Engineer: How does a binder cover an exposed tryptophan and its hydrophobic neighbours while satisfying the acidic side chains around them? That is the problem at this largely helical site on a Sphingomonas histidine kinase.

The target sequence is: MCHALVIEDDWLIADHIICLIEQAGATSIAQADTQDAAIEQARHRRPDIIVSDVKLLEGTGPAAVQRILSQYGDLPVIFVTGTPEDCIPFAPPMVILNKPVNDAVVVDTFRRLAPR

The starting nanobody is: EVQLLESGGGLVQPGGSLRLSCAASGFTFRNDAMSWVRQAPGKGPEWVSGISKNGRRTYYARSVKGRFTISRDNSKNTLYLQMNSLRAEDTAVYYCARSDPSVESYRDLFSEKYRGQGTLVTVSS

Computed backbone of the complex, before any changes:
Amino acid sequence: MCHALVIEDDWLIADHIICLIEQAGATSIAQADTQDAAIEQARHRRPDIIVSDVKLLEGTGPAAVQRILSQYGDLPVIFVTGTPEDCIPFAPPMVILNKPVNDAVVVDTFRRLAPR
Amino acid sequence: EVQLLESGGGLVQPGGSLRLSCAASGFTFRNDAMSWVRQAPGKGPEWVSGISKNGRRTYYARSVKGRFTISRDNSKNTLYLQMNSLRAEDTAVYYCARSDPSVESYRDLFSEKYRGQGTLVTVSS
Repeated sequence: MCHALVIEDDWLIADHIICLIEQAGATSIAQADTQDAAIEQARHRRPDIIVSDVKLLEGTGPAAVQRILSQYGDLPVIFVTGTPEDCIPFAPPMVILNKPVNDAVVVDTFRRLAPR
Repeated sequence: EVQLLESGGGLVQPGGSLRLSCAASGFTFRNDAMSWVRQAPGKGPEWVSGISKNGRRTYYARSVKGRFTISRDNSKNTLYLQMNSLRAEDTAVYYCARSDPSVESYRDLFSEKYRGQGTLVTVSS
């Protein structure tokens, strides 16, 4: 059982990521397109892993992740971004993947980081 | 050769309904997420709705949510947009577009590589 939170404001990228992480073993998925929505989704149900963009139209992925980690403790995070230079690593396992995403790399990274 | 052929546009009164269709050929339709985009006269392009490759996830611009319904029939290689409660601001040319995950902007969906020729919807008293 693996509940993933996907933080991405581009519907096409979000949908693609969801397809890949379902393939990789996610059993339930919450989507959020803003920083505040991501924090609310995590409050509703704590994620086992987060897959997040860095820049959002409203807020940022890193700010949402930082807030979630401060509330629930460390958990795996995958950042998917066209601007990796804007991402500051956090203490938990964290991987930064460049856009456009490589499907196999997303699947392999998710499998490696997701809780058993 | 990739072809996307939109149809179903026309003149309709406010509050009315139209159903747009998009016939697809030249690629494996069921492997692509699809979208509807529109362009009103004198305006920039606007994304309207998207649908996952298997049809299970649908996405809507705030301006059309609750009024428009996107769907697809992968056995017929056809994308649909049911438009209800139409308003004057819905007047536009509507385009069917292939969605490529490597494309990060809806304006790239307006290139002829990704879209059809469009069908005109006019909402007028």

Analyst: The structures and binding effects here are all model predictions, and experiments might show something different. Numbering runs sequentially along each chain and follows no antibody scheme.

Engineer: What happens with the binder's arginine 57 to asparagine and proline 101 to isoleucine?

Analyst: Arg57, in CDR2, forms salt bridges with target Asp15 and Glu22 and rests against Ile18. Pro101, in CDR3, contacts target His16. Predicted affinity falls relative to the start. No reliable pose emerges, but losing a positive charge beside two acids plausibly contributes.

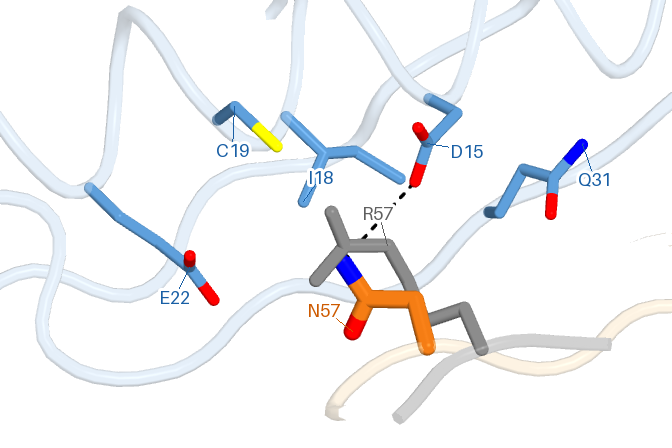
Arginine 57 to asparagine is shown near target Asp15, Ile18 and Glu22, with the old side chain gray, the new one orange and target residues blue. Dashes in these pictures mark polar contacts in a single prediction; only those that persist from model to model count as bonds in the text.

Engineer: And serine 35 to leucine with glycine 50 to isoleucine?

Analyst: Ser35 in CDR1 and Gly50 in CDR2 both graze target Trp11. This candidate ranks far lower. Its placement is uncertain, though the added bulk may crowd the tryptophan.

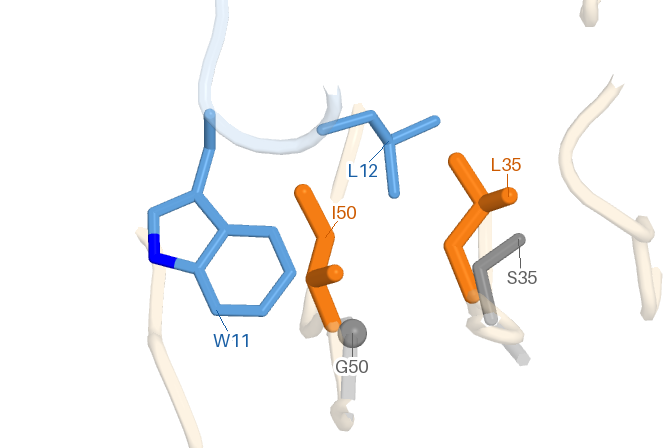
Serine 35 to leucine and glycine 50 to isoleucine appear beside target Trp11 and Leu12.

Engineer: What about alanine 33 to proline and valine 103 to alanine?

Analyst: Ala33, in CDR1, lies against target Trp11, while Val103, in CDR3, brushes Leu12. Predicted affinity rises, making this the best design so far. Pro33 contacts both target residues, and Ala103 has no lasting contact. The proline ring may cover the hydrophobic patch more fully, although neither replacement is tested alone.

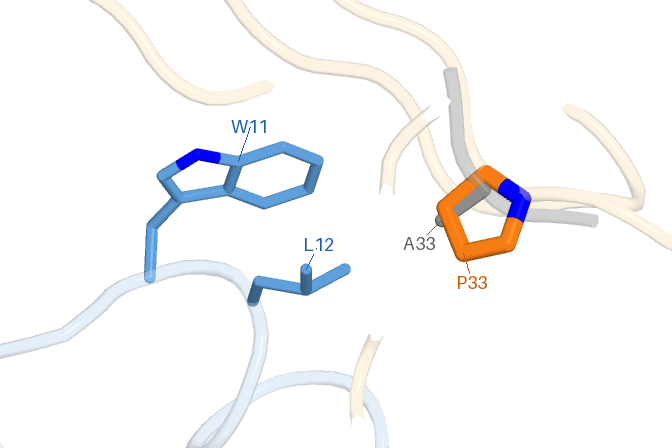
Alanine 33 to proline is shown with target Trp11 and Leu12.

Engineer: Building on that, what do isoleucine 51 to methionine and tyrosine 59 to lysine do?

Analyst: Both sit in CDR2. Ile51 only skims target Trp11, whereas Tyr59 packs against Trp11 and Asp15 and hydrogen-bonds to that aspartate. Predicted binding is greatly reduced. There is no dependable pose, but lysine's charge probably cannot substitute for a flat ring and its hydroxyl.

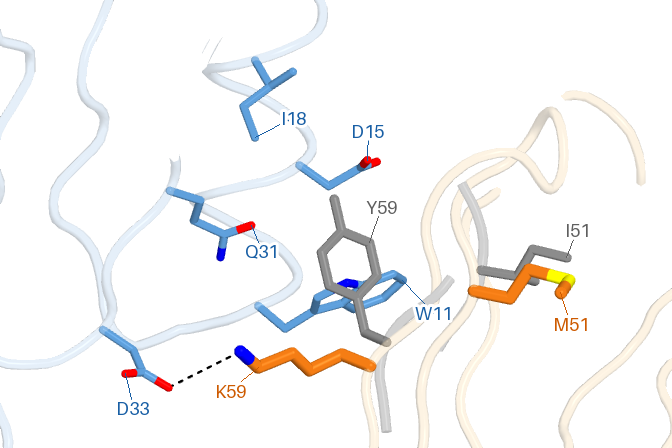
Isoleucine 51 to methionine and tyrosine 59 to lysine appear near target Trp11 and Asp15.

Engineer: How about proline 33 to glutamate with serine 52 to alanine?

Analyst: Pro33 covers target Trp11 and Leu12, and Ser52, in CDR2, lightly touches Asp15. The candidate ranks lower than the best design so far. Glu33 keeps the packing but puts negative charge near target Asp15, which suggests repulsion. Elsewhere, binder Arg62 gains a salt bridge to target Asp33, while Pro101 loses target His16.

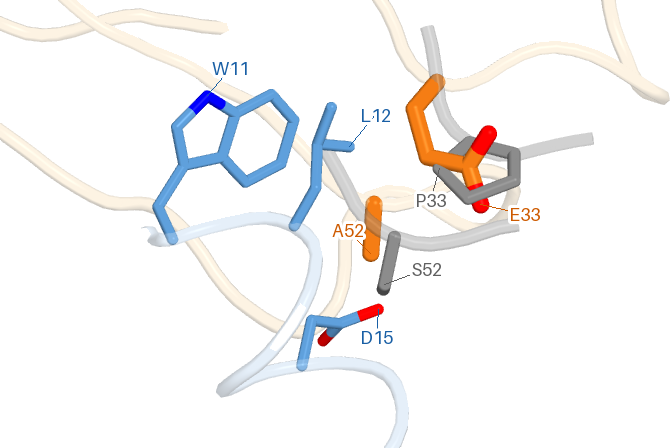
Proline 33 to glutamate and serine 52 to alanine are drawn with target Trp11, Leu12 and Asp15.

Engineer: And proline 33 to tyrosine with serine 52 to histidine?

Analyst: From the same starting contacts, predicted affinity decreases. Tyr33 meets target Trp11, Leu12 and Asp15, hydrogen-bonding to the last, and His52 grazes target Asp15 and Cys19. Pro101 again loses target His16. The added contacts do not explain the decline.

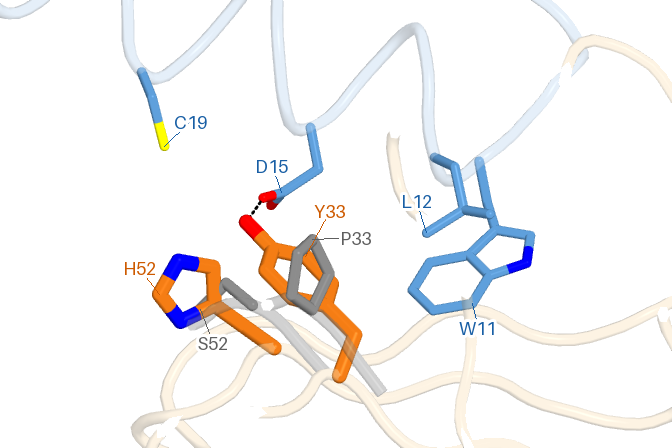
Proline 33 to tyrosine and serine 52 to histidine appear with target Trp11, Leu12, Asp15 and Cys19.

Engineer: What follows from tyrosine 59 to asparagine and proline 101 to valine?

Analyst: Tyr59 engages target Trp11 and Asp15, while Pro101 now rests on target Leu12 and His16. The pair is predicted to impair binding severely. The pose is unresolved, but asparagine is probably too short to reproduce tyrosine's packing and hydrogen bond.

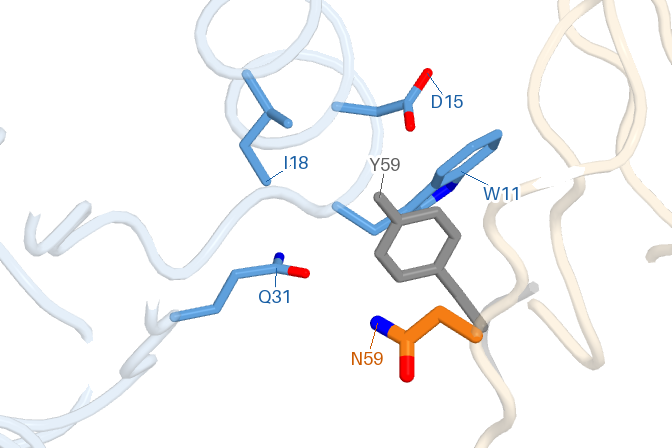
Tyrosine 59 to asparagine is overlaid on the earlier design's pose near target Trp11 and Asp15.

Engineer: Consider serine 52 to lysine and glutamate 104 to glutamine.

Analyst: Ser52 just reaches target Asp15, and Glu104, in CDR3, has no stable partner on the target. Predicted affinity falls steeply, with no trustworthy pose. Both changes look electrostatically suited to an acidic site, so lysine may simply fit poorly here.

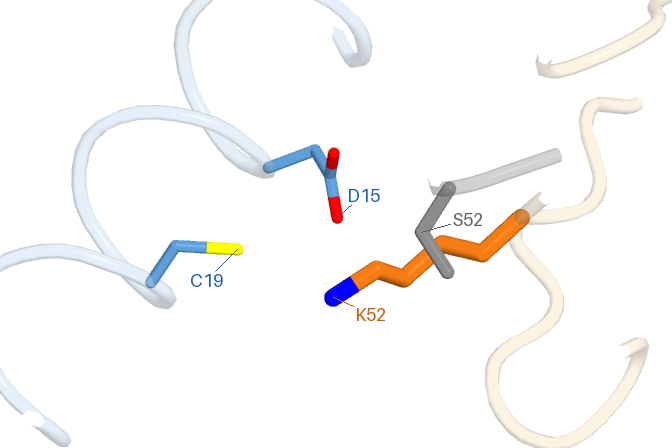
Serine 52 to lysine is shown near target Asp15 and Cys19.

Engineer: What about glycine 50 to leucine with glutamate 104 to arginine?

Analyst: Gly50 brushes target Trp11, and Glu104 makes no consistent contact. Predicted binding is reduced. Leu50 packs against target Leu12 and Asp15, Arg104 grazes target Ile13, and binder Tyr106 gains a backbone hydrogen bond to target Asp10. However, Pro33 loses target Trp11 and Leu12, and binder Ser99 also loses Leu12. The leucine may make its contacts by displacing existing ones.

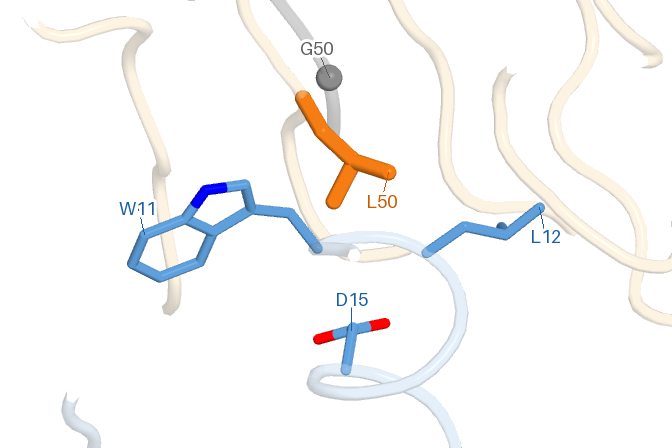
Glycine 50 to leucine appears with target Trp11, Leu12 and Asp15.

Engineer: And serine 35 to glutamine with tyrosine 59 to alanine?

Analyst: Ser35 sits at the edge of target Trp11, which Tyr59 contacts along with Asp15. This candidate ranks much lower. Its contacts cannot be assigned, but removing both ring and hydroxyl is a likely cost.

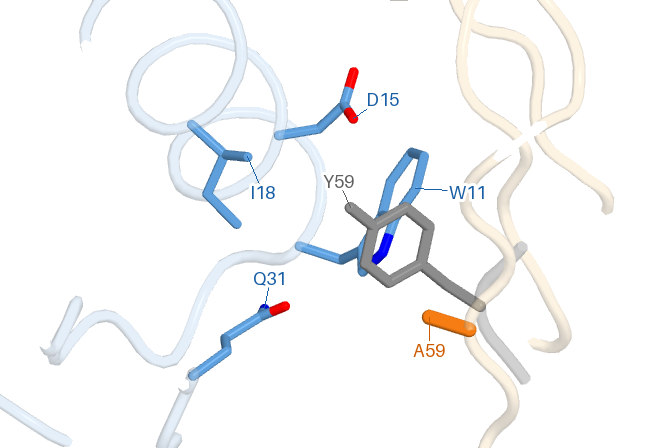
Tyrosine 59 to alanine is drawn beside target Trp11, Asp15 and Ile18.

Engineer: How do arginine 57 to methionine and serine 99 to phenylalanine fare?

Analyst: Here Arg57 pairs with target Glu22 and lies along Ile18, while Ser99, in CDR3, meets target Trp11 and Leu12. Predicted affinity decreases sharply, and no clear pose remains. Methionine cannot form the salt bridge, and phenylalanine may overfill serine's space.

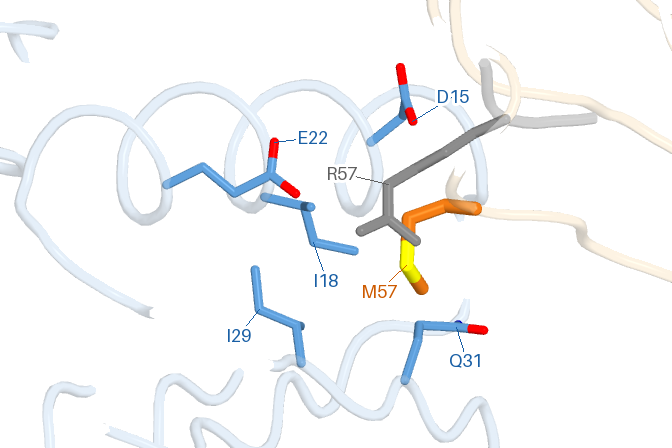
Arginine 57 to methionine is shown with target Asp15, Ile18 and Glu22.

Engineer: What of serine 99 to alanine and serine 105 to tyrosine?

Analyst: Ser99 sits against target Trp11 and Leu12, whereas Ser105, also in CDR3, has no persistent contact. Predicted binding is improved, and this becomes the best design so far. Ala99 keeps both contacts, while Tyr105 finds no regular partner. A methyl group may suit the hydrophobic patch better, though the two effects cannot be separated.

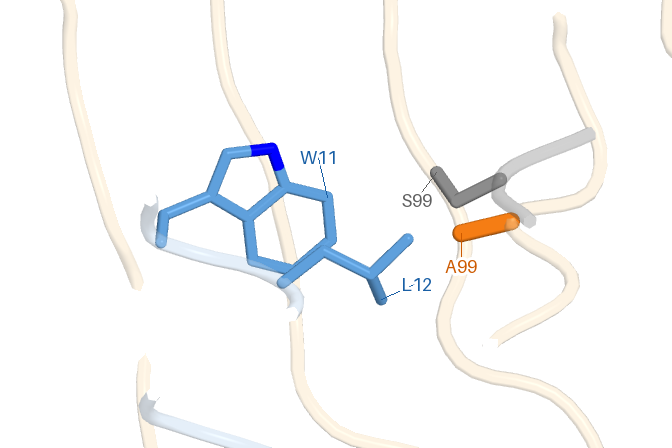
Serine 99 to alanine appears beside target Trp11 and Leu12.

Engineer: From there, take isoleucine 51 to valine, tyrosine 59 to arginine and tyrosine 105 to phenylalanine.

Analyst: Ile51 skims target Trp11, Tyr59 holds its contacts with Trp11 and Asp15, and Tyr105 is unengaged. Predicted affinity falls a long way. The pose is uncertain, but a positive charge again seems a poor substitute for the Tyr59 ring.

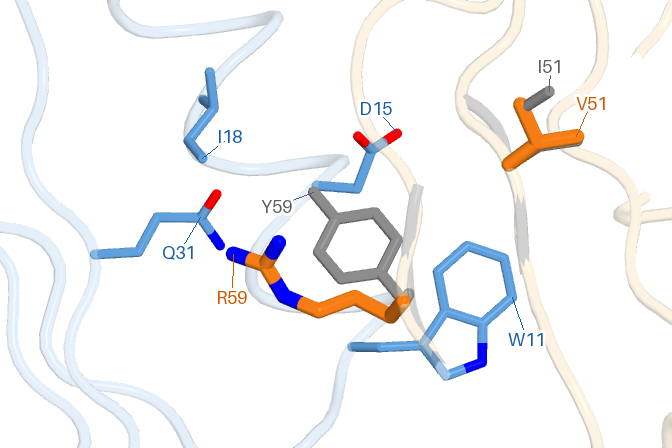
Isoleucine 51 to valine and tyrosine 59 to arginine are overlaid on the earlier design's pose near target Trp11 and Asp15.

Engineer: And glycine 50 to glutamate with arginine 57 to methionine?

Analyst: Gly50 borders target Trp11, and Arg57 bridges target Asp15 and Glu22 while touching Ile18. The candidate ranks far lower and has no settled pose. Adding an acid while removing a base probably works against this acidic surface.

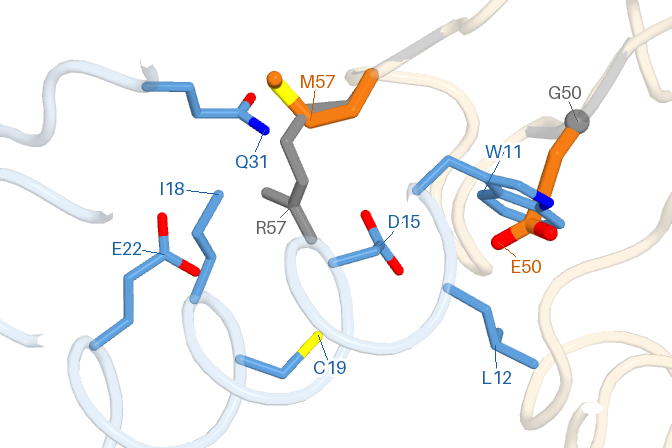
Glycine 50 to glutamate and arginine 57 to methionine are overlaid on the earlier design's pose near target Trp11, Asp15 and Glu22.

Engineer: What about arginine 30 to serine, glutamate 104 to glutamine and tyrosine 105 to serine?

Analyst: Neither Arg30, in CDR1, nor the two CDR3 residues touch the target consistently. Predicted affinity increases greatly, so all three replacements carry forward. Ser30 stays unengaged, but Gln104 rests on target Pro100 and Ser105 hydrogen-bonds to target Asp10. Binder Tyr106 gains packing and a backbone hydrogen bond with that aspartate, and framework Arg62 pairs with target Asp33. Ala99 loses target Trp11, and Pro101 loses target His16. Shedding a negative charge and a bulky ring may let CDR3 settle beside Asp10, though no single replacement can take the credit.

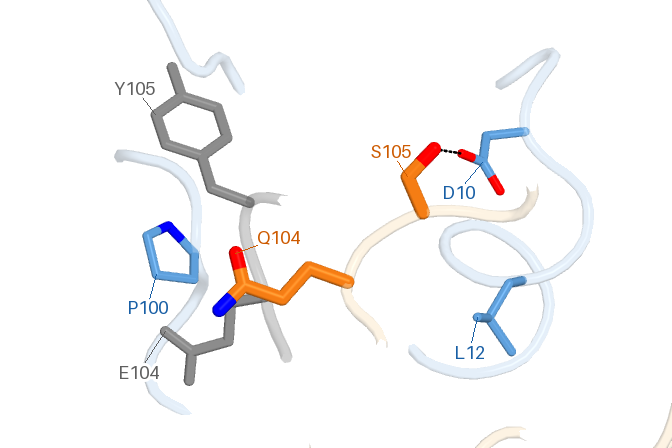
Glutamate 104 to glutamine and tyrosine 105 to serine appear near target Asp10 and Pro100, with the old binder laid onto the new pose.

Engineer: What do methionine 34 to phenylalanine and leucine 109 to isoleucine do?

Analyst: Met34, in CDR1, grazes target Trp11, and Leu109, in CDR3, brushes Trp11 and Leu12. Predicted binding is strongly reduced. Phe34 still grazes the tryptophan, while Ile109 has no sustained contact. Such small contact changes do not explain the drop, which might reflect disturbed packing within the nanobody.

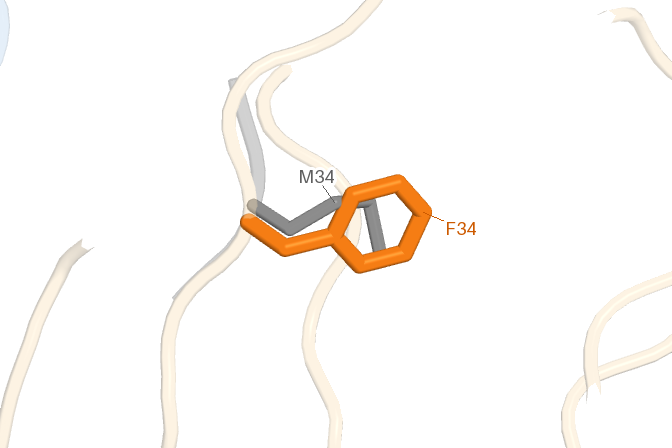
Methionine 34 to phenylalanine is shown with no target residue close enough to draw.

Engineer: And glycine 50 to leucine, arginine 57 to glycine and tyrosine 106 to valine?

Analyst: Gly50 lightly touches target Trp11, and Arg57 engages target Asp15, Ile18 and Glu22. Tyr106 lies against target Asp10 and Trp11, with its backbone hydrogen bond to the aspartate. Predicted affinity falls sharply. No reliable pose is available, but lost salt bridges, lost aromatic packing and crowding could all contribute.

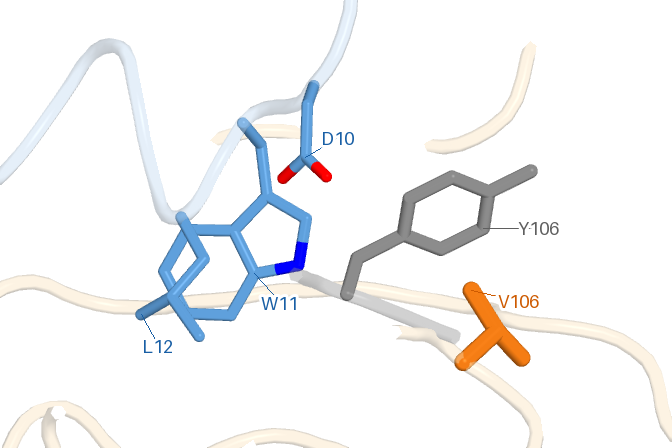
Tyrosine 106 to valine is overlaid on the earlier design's pose near target Asp10, Trp11 and Leu12.

Engineer: Which design ranks highest overall?

Analyst: The one that differs from the start by Ser30, Pro33, Ala99, Ala103 and Gln104. It ranks far higher than the start, and its interface is predicted with confidence.

Its sequence is: EVQLLESGGGLVQPGGSLRLSCAASGFTFSNDPMSWVRQAPGKGPEWVSGISKNGRRTYYARSVKGRFTISRDNSKNTLYLQMNSLRAEDTAVYYCARADPSAQSYRDLFSEKYRGQGTLVTVSS

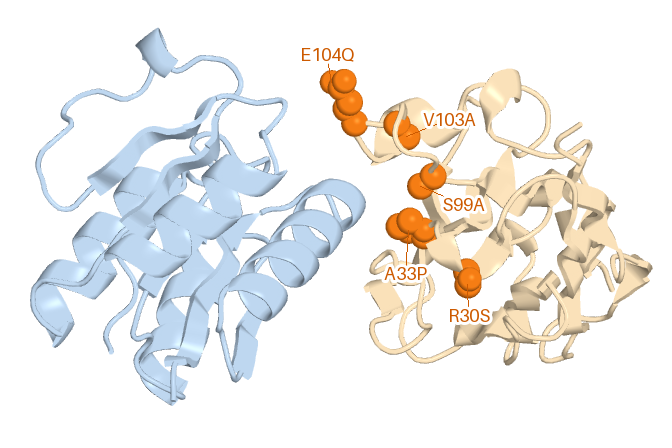
The whole final complex shows the target in pale blue and the binder in pale orange, with side chains that differ from the start as orange spheres.

Engineer: So what does this target want from a binder?

Analyst: The predictions favor aromatic residues around target Trp11, supplied by Tyr59, Tyr106 and framework Trp47, with compact, nonpolar Pro33 and Ala99 against target Leu12. They favor positive or hydrogen-bonding partners for the target's acids: Arg57 for Asp15 and Glu22, Arg62 for Asp33 and Glu58, Tyr59 for Asp15, and Ser105 and Tyr106 for Asp10. Neutral Gln104 extends the interface to target Pro100.

They disfavor candidates that replace binder Tyr59 or Arg57, enlarge Ser35 or Gly50, put bulky residues at 52 or 99, or bring an acid near target Asp15. Even conservative changes at binder Met34 and Leu109 warrant caution. Because the replacements come in groups, each single-position preference remains an inference.